Student: The target is a TrmB family transcriptional regulator from Eubacteriales: MKAQFITAEEVQDVLGVSRSKAYQIVQGMNRELKAQGFITISGKCPIAYFRKKFYGLEFDQNDRITPAPCSA

The starting antibody Fv, numbered sequentially along each chain, is: VH: DVQLVESGGGLVQPGGSRKLSCSASGFTFSEHEMHWVRQAPEKGLEWVAYISASGSIIYYADTVKGRFTISRDDPKNTLFLQMTSLRSEDTAMYYCVRDSLDDDITYMDFWGQGTTLTVSS VL: DIVMTQATSSVPVTPGESVSISCRSSKSLADDDGSNYLYWFLQRPGQSPQLLIYRVSNRLSGVPDRFSGSGSGTAFTLTISRLEAEDVGVYYCMQSLDDSDTFGAGTKLELK

Tutor: All structures and binding changes here are computed predictions, unconfirmed by measurement.

Student: Does heavy I57V + light D99F make the antibody bind better?

Tutor: No, it is predicted to bind worse. The mutations shorten a CDR-H2 side chain and swap a CDR-L3 acid for an aromatic ring. Neither design docks reliably, so contacts cannot explain the drop. The starting design stays.

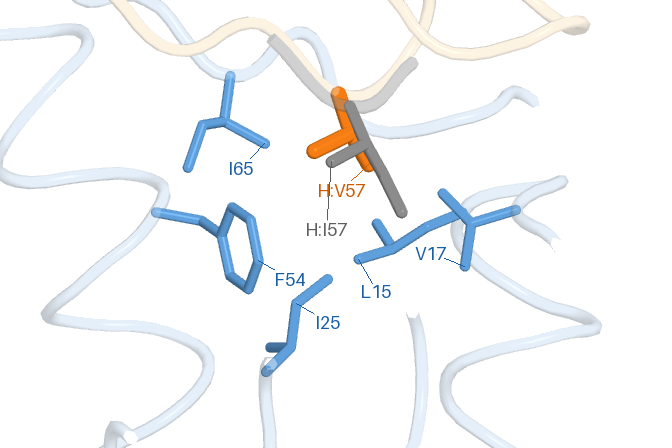
Heavy I57V, with the old binder laid onto the new pose, shows the old side chain in gray, the new in orange, and target Leu15, Val17 and Ile25 in blue. In every panel, a dashed line is a polar contact in that particular model; the description keeps to bonds found in a majority of the models.

Student: Is heavy D99M + L101K + D103N a gain, a loss or neutral?

Tutor: Neutral, by prediction. CDR-H3 sheds two acids and gains a lysine, yet its placement on the target remains uncertain. None of these mutations is kept.

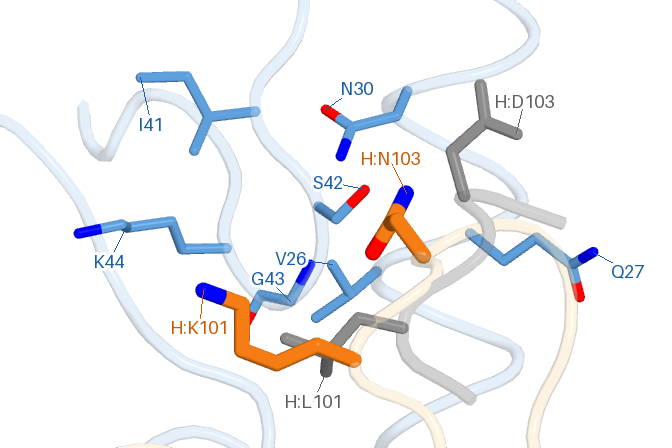
Heavy D103N and L101K appear with target Gln27, Asn30 and Ser42.

Student: With heavy D103L, would binding suffer?

Tutor: Yes, it is expected to suffer, so Asp103 stays. Leucine replaces a CDR-H3 charge with hydrocarbon, but without a trustworthy pose no particular contact can be blamed.

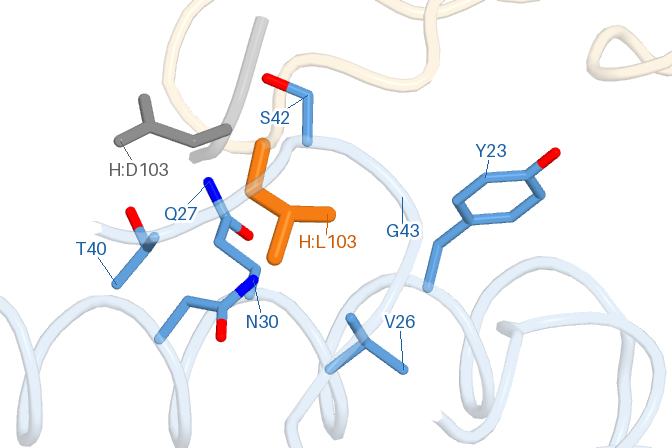
Heavy D103L is shown with target Tyr23, Gln27 and Asn30.

Student: Would heavy E33Q mature affinity?

Tutor: No, predicted affinity stays flat. Glutamine keeps roughly the size of this CDR-H1 glutamate while removing its charge. The binding mode is still unresolved, and the starting design remains the best so far.

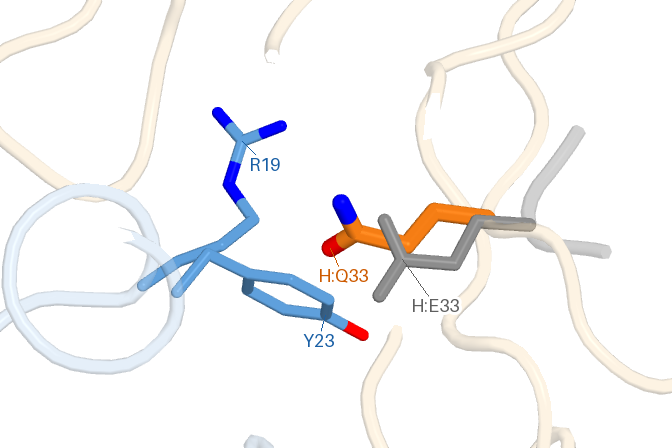
Heavy E33Q appears beside target Arg19 and Tyr23.

Student: What is the consequence of heavy I57H + light D99L?

Tutor: Reduced binding is predicted, and both are dropped. Again the antibody fares worse when heavy Ile57 is replaced and light Asp99 turns hydrophobic, though the uncertain structures cannot say which matters.

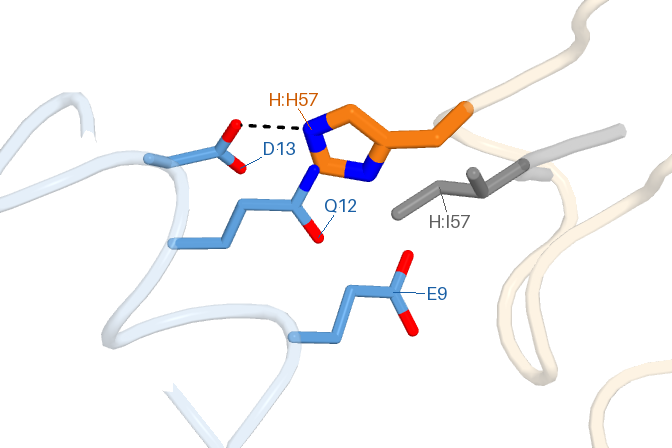
Heavy I57H is drawn with target Glu9, Gln12 and Asp13.

Student: Does heavy T106V + light D33S + light V56A bind more tightly or more loosely?

Tutor: More tightly, in the prediction, and a credible pose emerges. Heavy Val106 in CDR-H3 lies against target Arg19 and Tyr23, where a methyl may suit better than threonine's hydroxyl. Light Ser33 in CDR-L1 hydrogen-bonds to target Gln24, while light Ala56 in CDR-L2 makes no consistent contact. The credit cannot be divided, and all three carry forward.

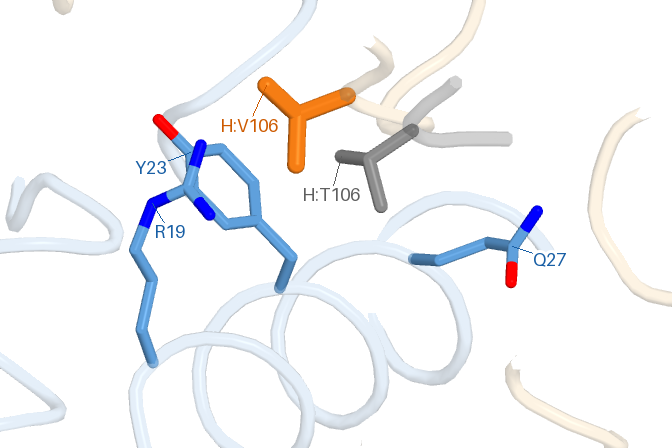
Heavy T106V is shown with target Arg19, Tyr23 and Gln27.

Student: Does heavy Y50P + heavy D104E + light S96R improve on that?

Tutor: No, predicted binding is far worse, and the pose becomes unreliable. In the best design so far, which stands, heavy Tyr50 rests on target Arg19 and hydrogen-bonds to it. Heavy Asp104 fits against target Val26, Gln27 and Asn30, and the light Ser96 backbone bonds to target Ser20. Proline removes the ring, glutamate lengthens a fitted side chain, and arginine may be repelled by target Arg19. Any of these could contribute.

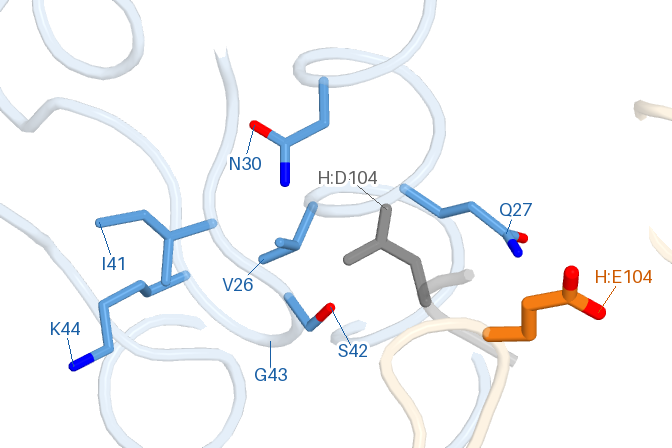
Heavy D104E appears among target Val26, Gln27, Asn30 and Ser42.

Student: How would you label heavy E33D + D102E + V106P: gain, loss or neutral?

Tutor: A predicted loss, with no dependable pose, so none is kept. Heavy Glu33 forms a salt bridge with target Arg19 and a hydrogen bond with Tyr23, which the shorter aspartate may not reach. Proline could reshape the loop where heavy Val106 meets those same residues. Heavy Asp102 only grazes target Ser42, making it a less likely cause.

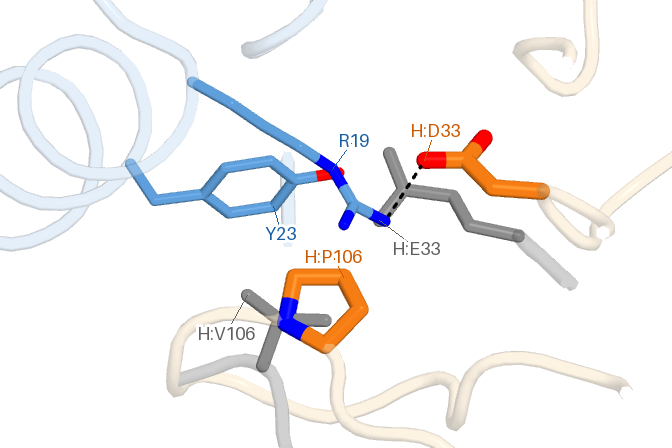
Heavy E33D and V106P are drawn with target Arg19 and Tyr23.

Student: Would binding suffer with heavy S54I + light S33A?

Tutor: Yes, severely, by prediction, and the docking turns uncertain. Heavy Ser54 hydrogen-bonds to target Glu9, and light Ser33 to target Gln24. Both hydroxyls disappear, and isoleucine puts nonpolar bulk beside an acid, which plausibly adds to the cost. Both serines stay.

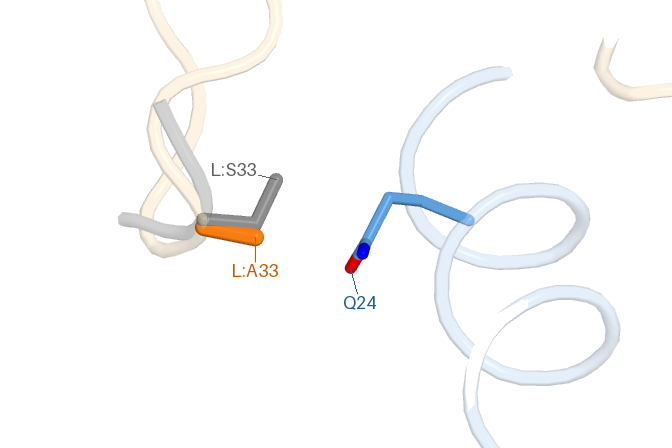
Light S33A is shown near target Gln24, with the variant laid onto the earlier design's pose.

Student: Is heavy A53K + light S96D affinity-maturing?

Tutor: Yes, computed affinity rises, and both carry forward. Light Asp96 in CDR-L3 keeps serine's backbone bond to target Ser20, adds a further hydrogen bond to it, and forms a salt bridge with target Arg19. Heavy Lys53 only brushes target Glu9, as alanine does. The new acid looks the likelier contributor, although it is not tested alone.

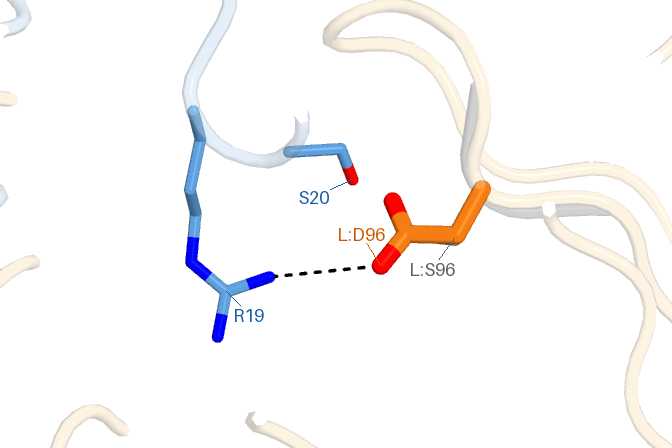
Light S96D appears with target Arg19 and Ser20.

Student: How would you summarise heavy D104E on its own?

Tutor: Reduced binding, as modelled. Glutamate retains the hydrogen bonds to target Asn30 and the Gly43 backbone, but loses the packing on Asn30 and the backbone bond to Ser42. Heavy Leu101 also stops resting on target Gly43, and light Ser33 on target Gln24. With charge unchanged, the extra length probably spoils the fit, so aspartate stays.

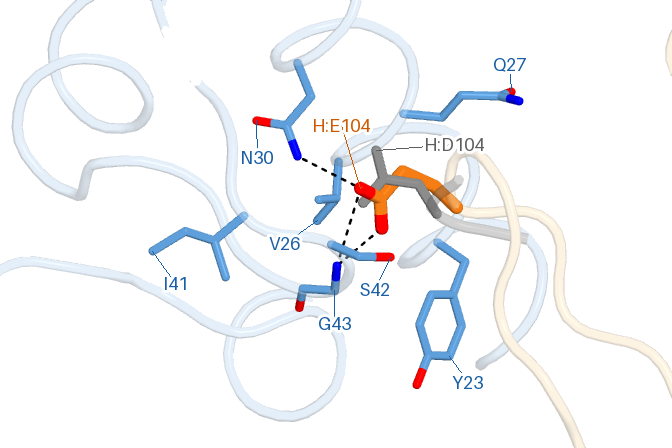
Heavy D104E is drawn with target Asn30, Ser42 and Gly43.

Student: Is light S100L tighter or looser than the best design so far?

Tutor: Tighter, according to the prediction, so it is kept. Neither serine nor leucine at this CDR-L3 position consistently touches the target, and the hydrogen bond from light Ser33 to target Gln24 is lost. The contacts do not explain this gain.

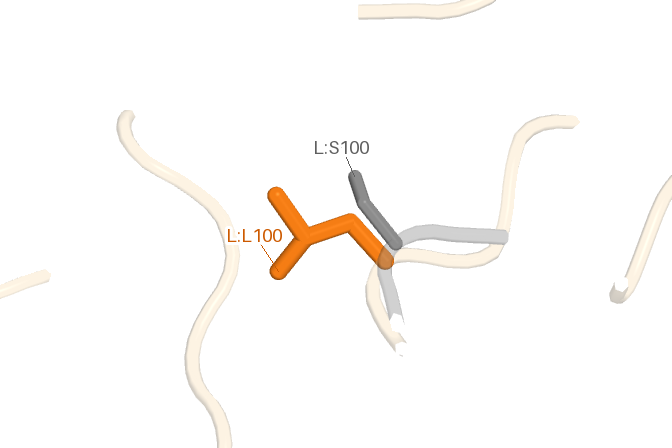
Light S100L is shown with no target residue close enough to draw.

Student: Does heavy D102E + light D101L bind better?

Tutor: No, predicted binding is about the same. Either acid at heavy position 102 just skims target Ser42, and light position 101 has no lasting contact before or after. Both seem peripheral, and neither mutation is adopted.

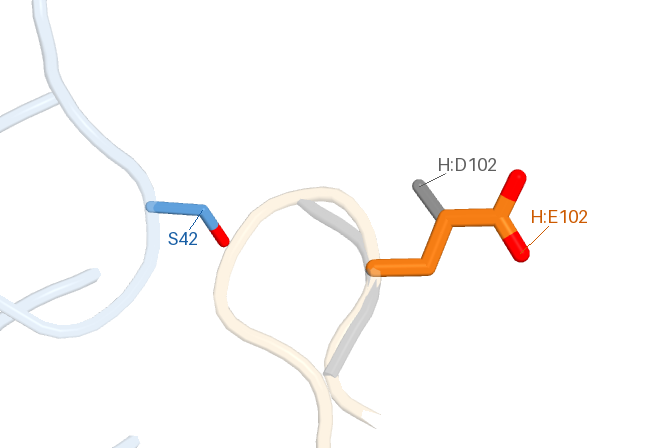
Heavy D102E appears near target Ser42.

Student: Gain, loss or neutral for heavy H32S + Y59N + S100T?

Tutor: A predicted gain, and all three are kept. Replacing heavy Tyr59 in CDR-H2 removes its hydrogen bond to target Gln12, but light Asp99 now bonds to that glutamine, perhaps because the smaller asparagine leaves room. Heavy Asp103 loses a backbone bond to target Gln27, and heavy positions 32 and 100 have no stable target contact either way. This exchange does not clearly account for the improvement.

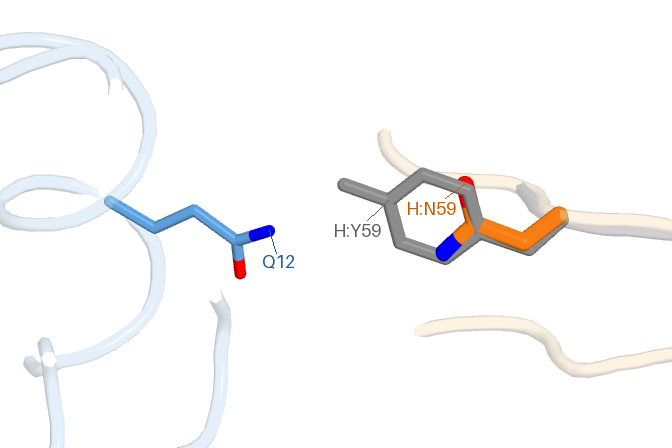
Heavy Y59N is shown with target Gln12.

Student: If heavy S52E + S56T + D104T is made, does binding suffer?

Tutor: Yes, a large loss is predicted, with no convincing pose, so all are discarded. Heavy Ser52 and Ser56 both hydrogen-bond to target Glu9. A glutamate there could repel that acid, and threonine may crowd it. Heavy Thr104 also lacks the carboxylate that seems to suit target Asn30 and the Gly43 backbone.

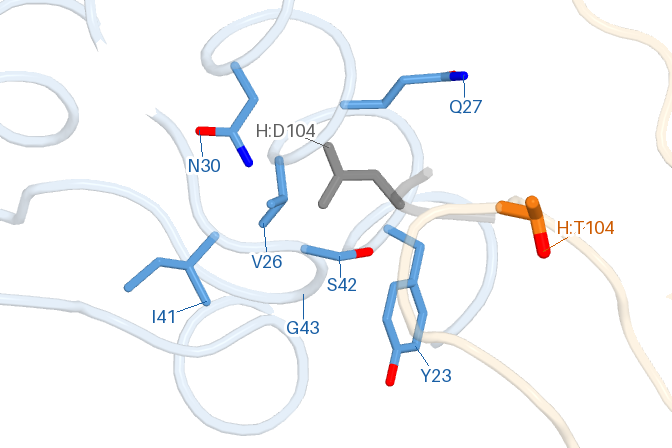
Heavy D104T appears with target Gln27, Asn30 and Gly43, with the variant laid onto the earlier design's pose.

Student: Would heavy D104E + light Y37F count as affinity maturation?

Tutor: No, it erodes predicted affinity, and neither is kept. Light Phe37 lies on target Ser20 as tyrosine does. Heavy Glu104 still bonds to target Asn30, but loses the Val26 contact and the hydrogen bonds to Ser42 and Gly43. Nearby CDR-H3 contacts go too, and a new bond from light Ser35 to target Gln24 apparently cannot compensate. This echoes D104E alone.

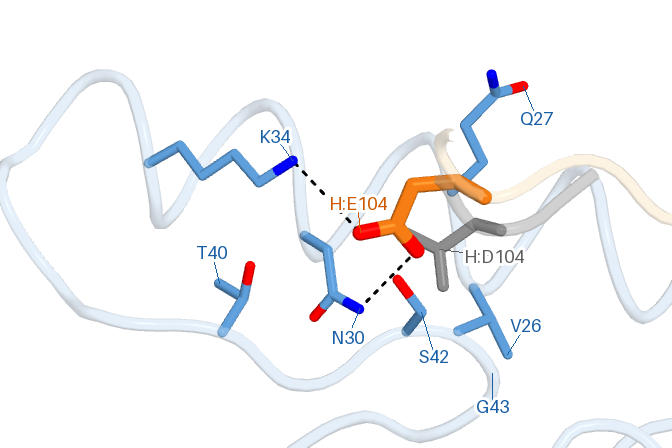
Heavy D104E is shown among target Val26, Asn30, Lys34 and Ser42.

Student: What does heavy D104Q + light Y37W do to binding?

Tutor: It is predicted to reduce it greatly, so both are rejected. Heavy Gln104 keeps only a faint touch on target Gln27. Heavy Asp103 loses its salt bridge to target Lys34 and its backbone bond to Ser42, and heavy Leu101 leaves target Gly43. Light Trp37 still meets target Ser20, and the light chain gains contacts with Ser20 and Gln24. The longer, neutral glutamine may dislodge CDR-H3, though the bulkier ring could also shift the antibody.

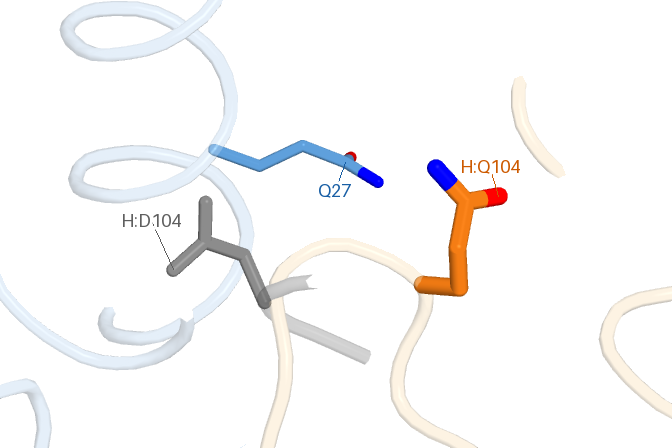
Heavy D104Q is drawn with target Gln27, with the old binder laid onto the new pose.

Student: Which design is best overall?

Tutor: The one carrying heavy H32S + A53K + Y59N + S100T + T106V and light D33S + V56A + S96D + S100L. It is predicted to bind far better than the start, with moderate confidence in its interface: VH: DVQLVESGGGLVQPGGSRKLSCSASGFTFSESEMHWVRQAPEKGLEWVAYISKSGSIINYADTVKGRFTISRDDPKNTLFLQMTSLRSEDTAMYYCVRDTLDDDIVYMDFWGQGTTLTVSS VL: DIVMTQATSSVPVTPGESVSISCRSSKSLADDSGSNYLYWFLQRPGQSPQLLIYRASNRLSGVPDRFSGSGSGTAFTLTISRLEAEDVGVYYCMQDLDDLDTFGAGTKLELK

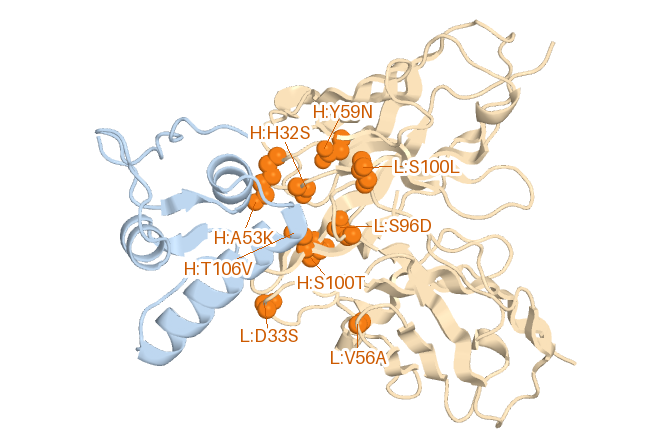
The final complex shows the target in pale blue, the binder in pale orange and the side chains that differ from the start as orange spheres.

Student: What does this target want from a binder?

Tutor: The predictions favor acids facing its basic residues: heavy Glu33, heavy Asp99 and light Asp96 around target Arg19, light Asp31 and Asp32 at target Lys21, and heavy Asp103 at target Lys34. They favor small hydroxyl side chains, heavy Ser52, Ser54 and Ser56, around target Glu9, and nonpolar heavy Leu101 and Val106 against target Tyr23. At heavy position 104 they prefer a short aspartate between the target's Val26 to Asn30 helical stretch and its Ser42 and Gly43 loop.

The clearest thing to avoid is replacing that aspartate, even with glutamate. On the weaker evidence of combined mutations, the predictions also disfavor bulk or negative charge beside target Glu9, positive charge near target Arg19, and proline at heavy positions 50 and 106.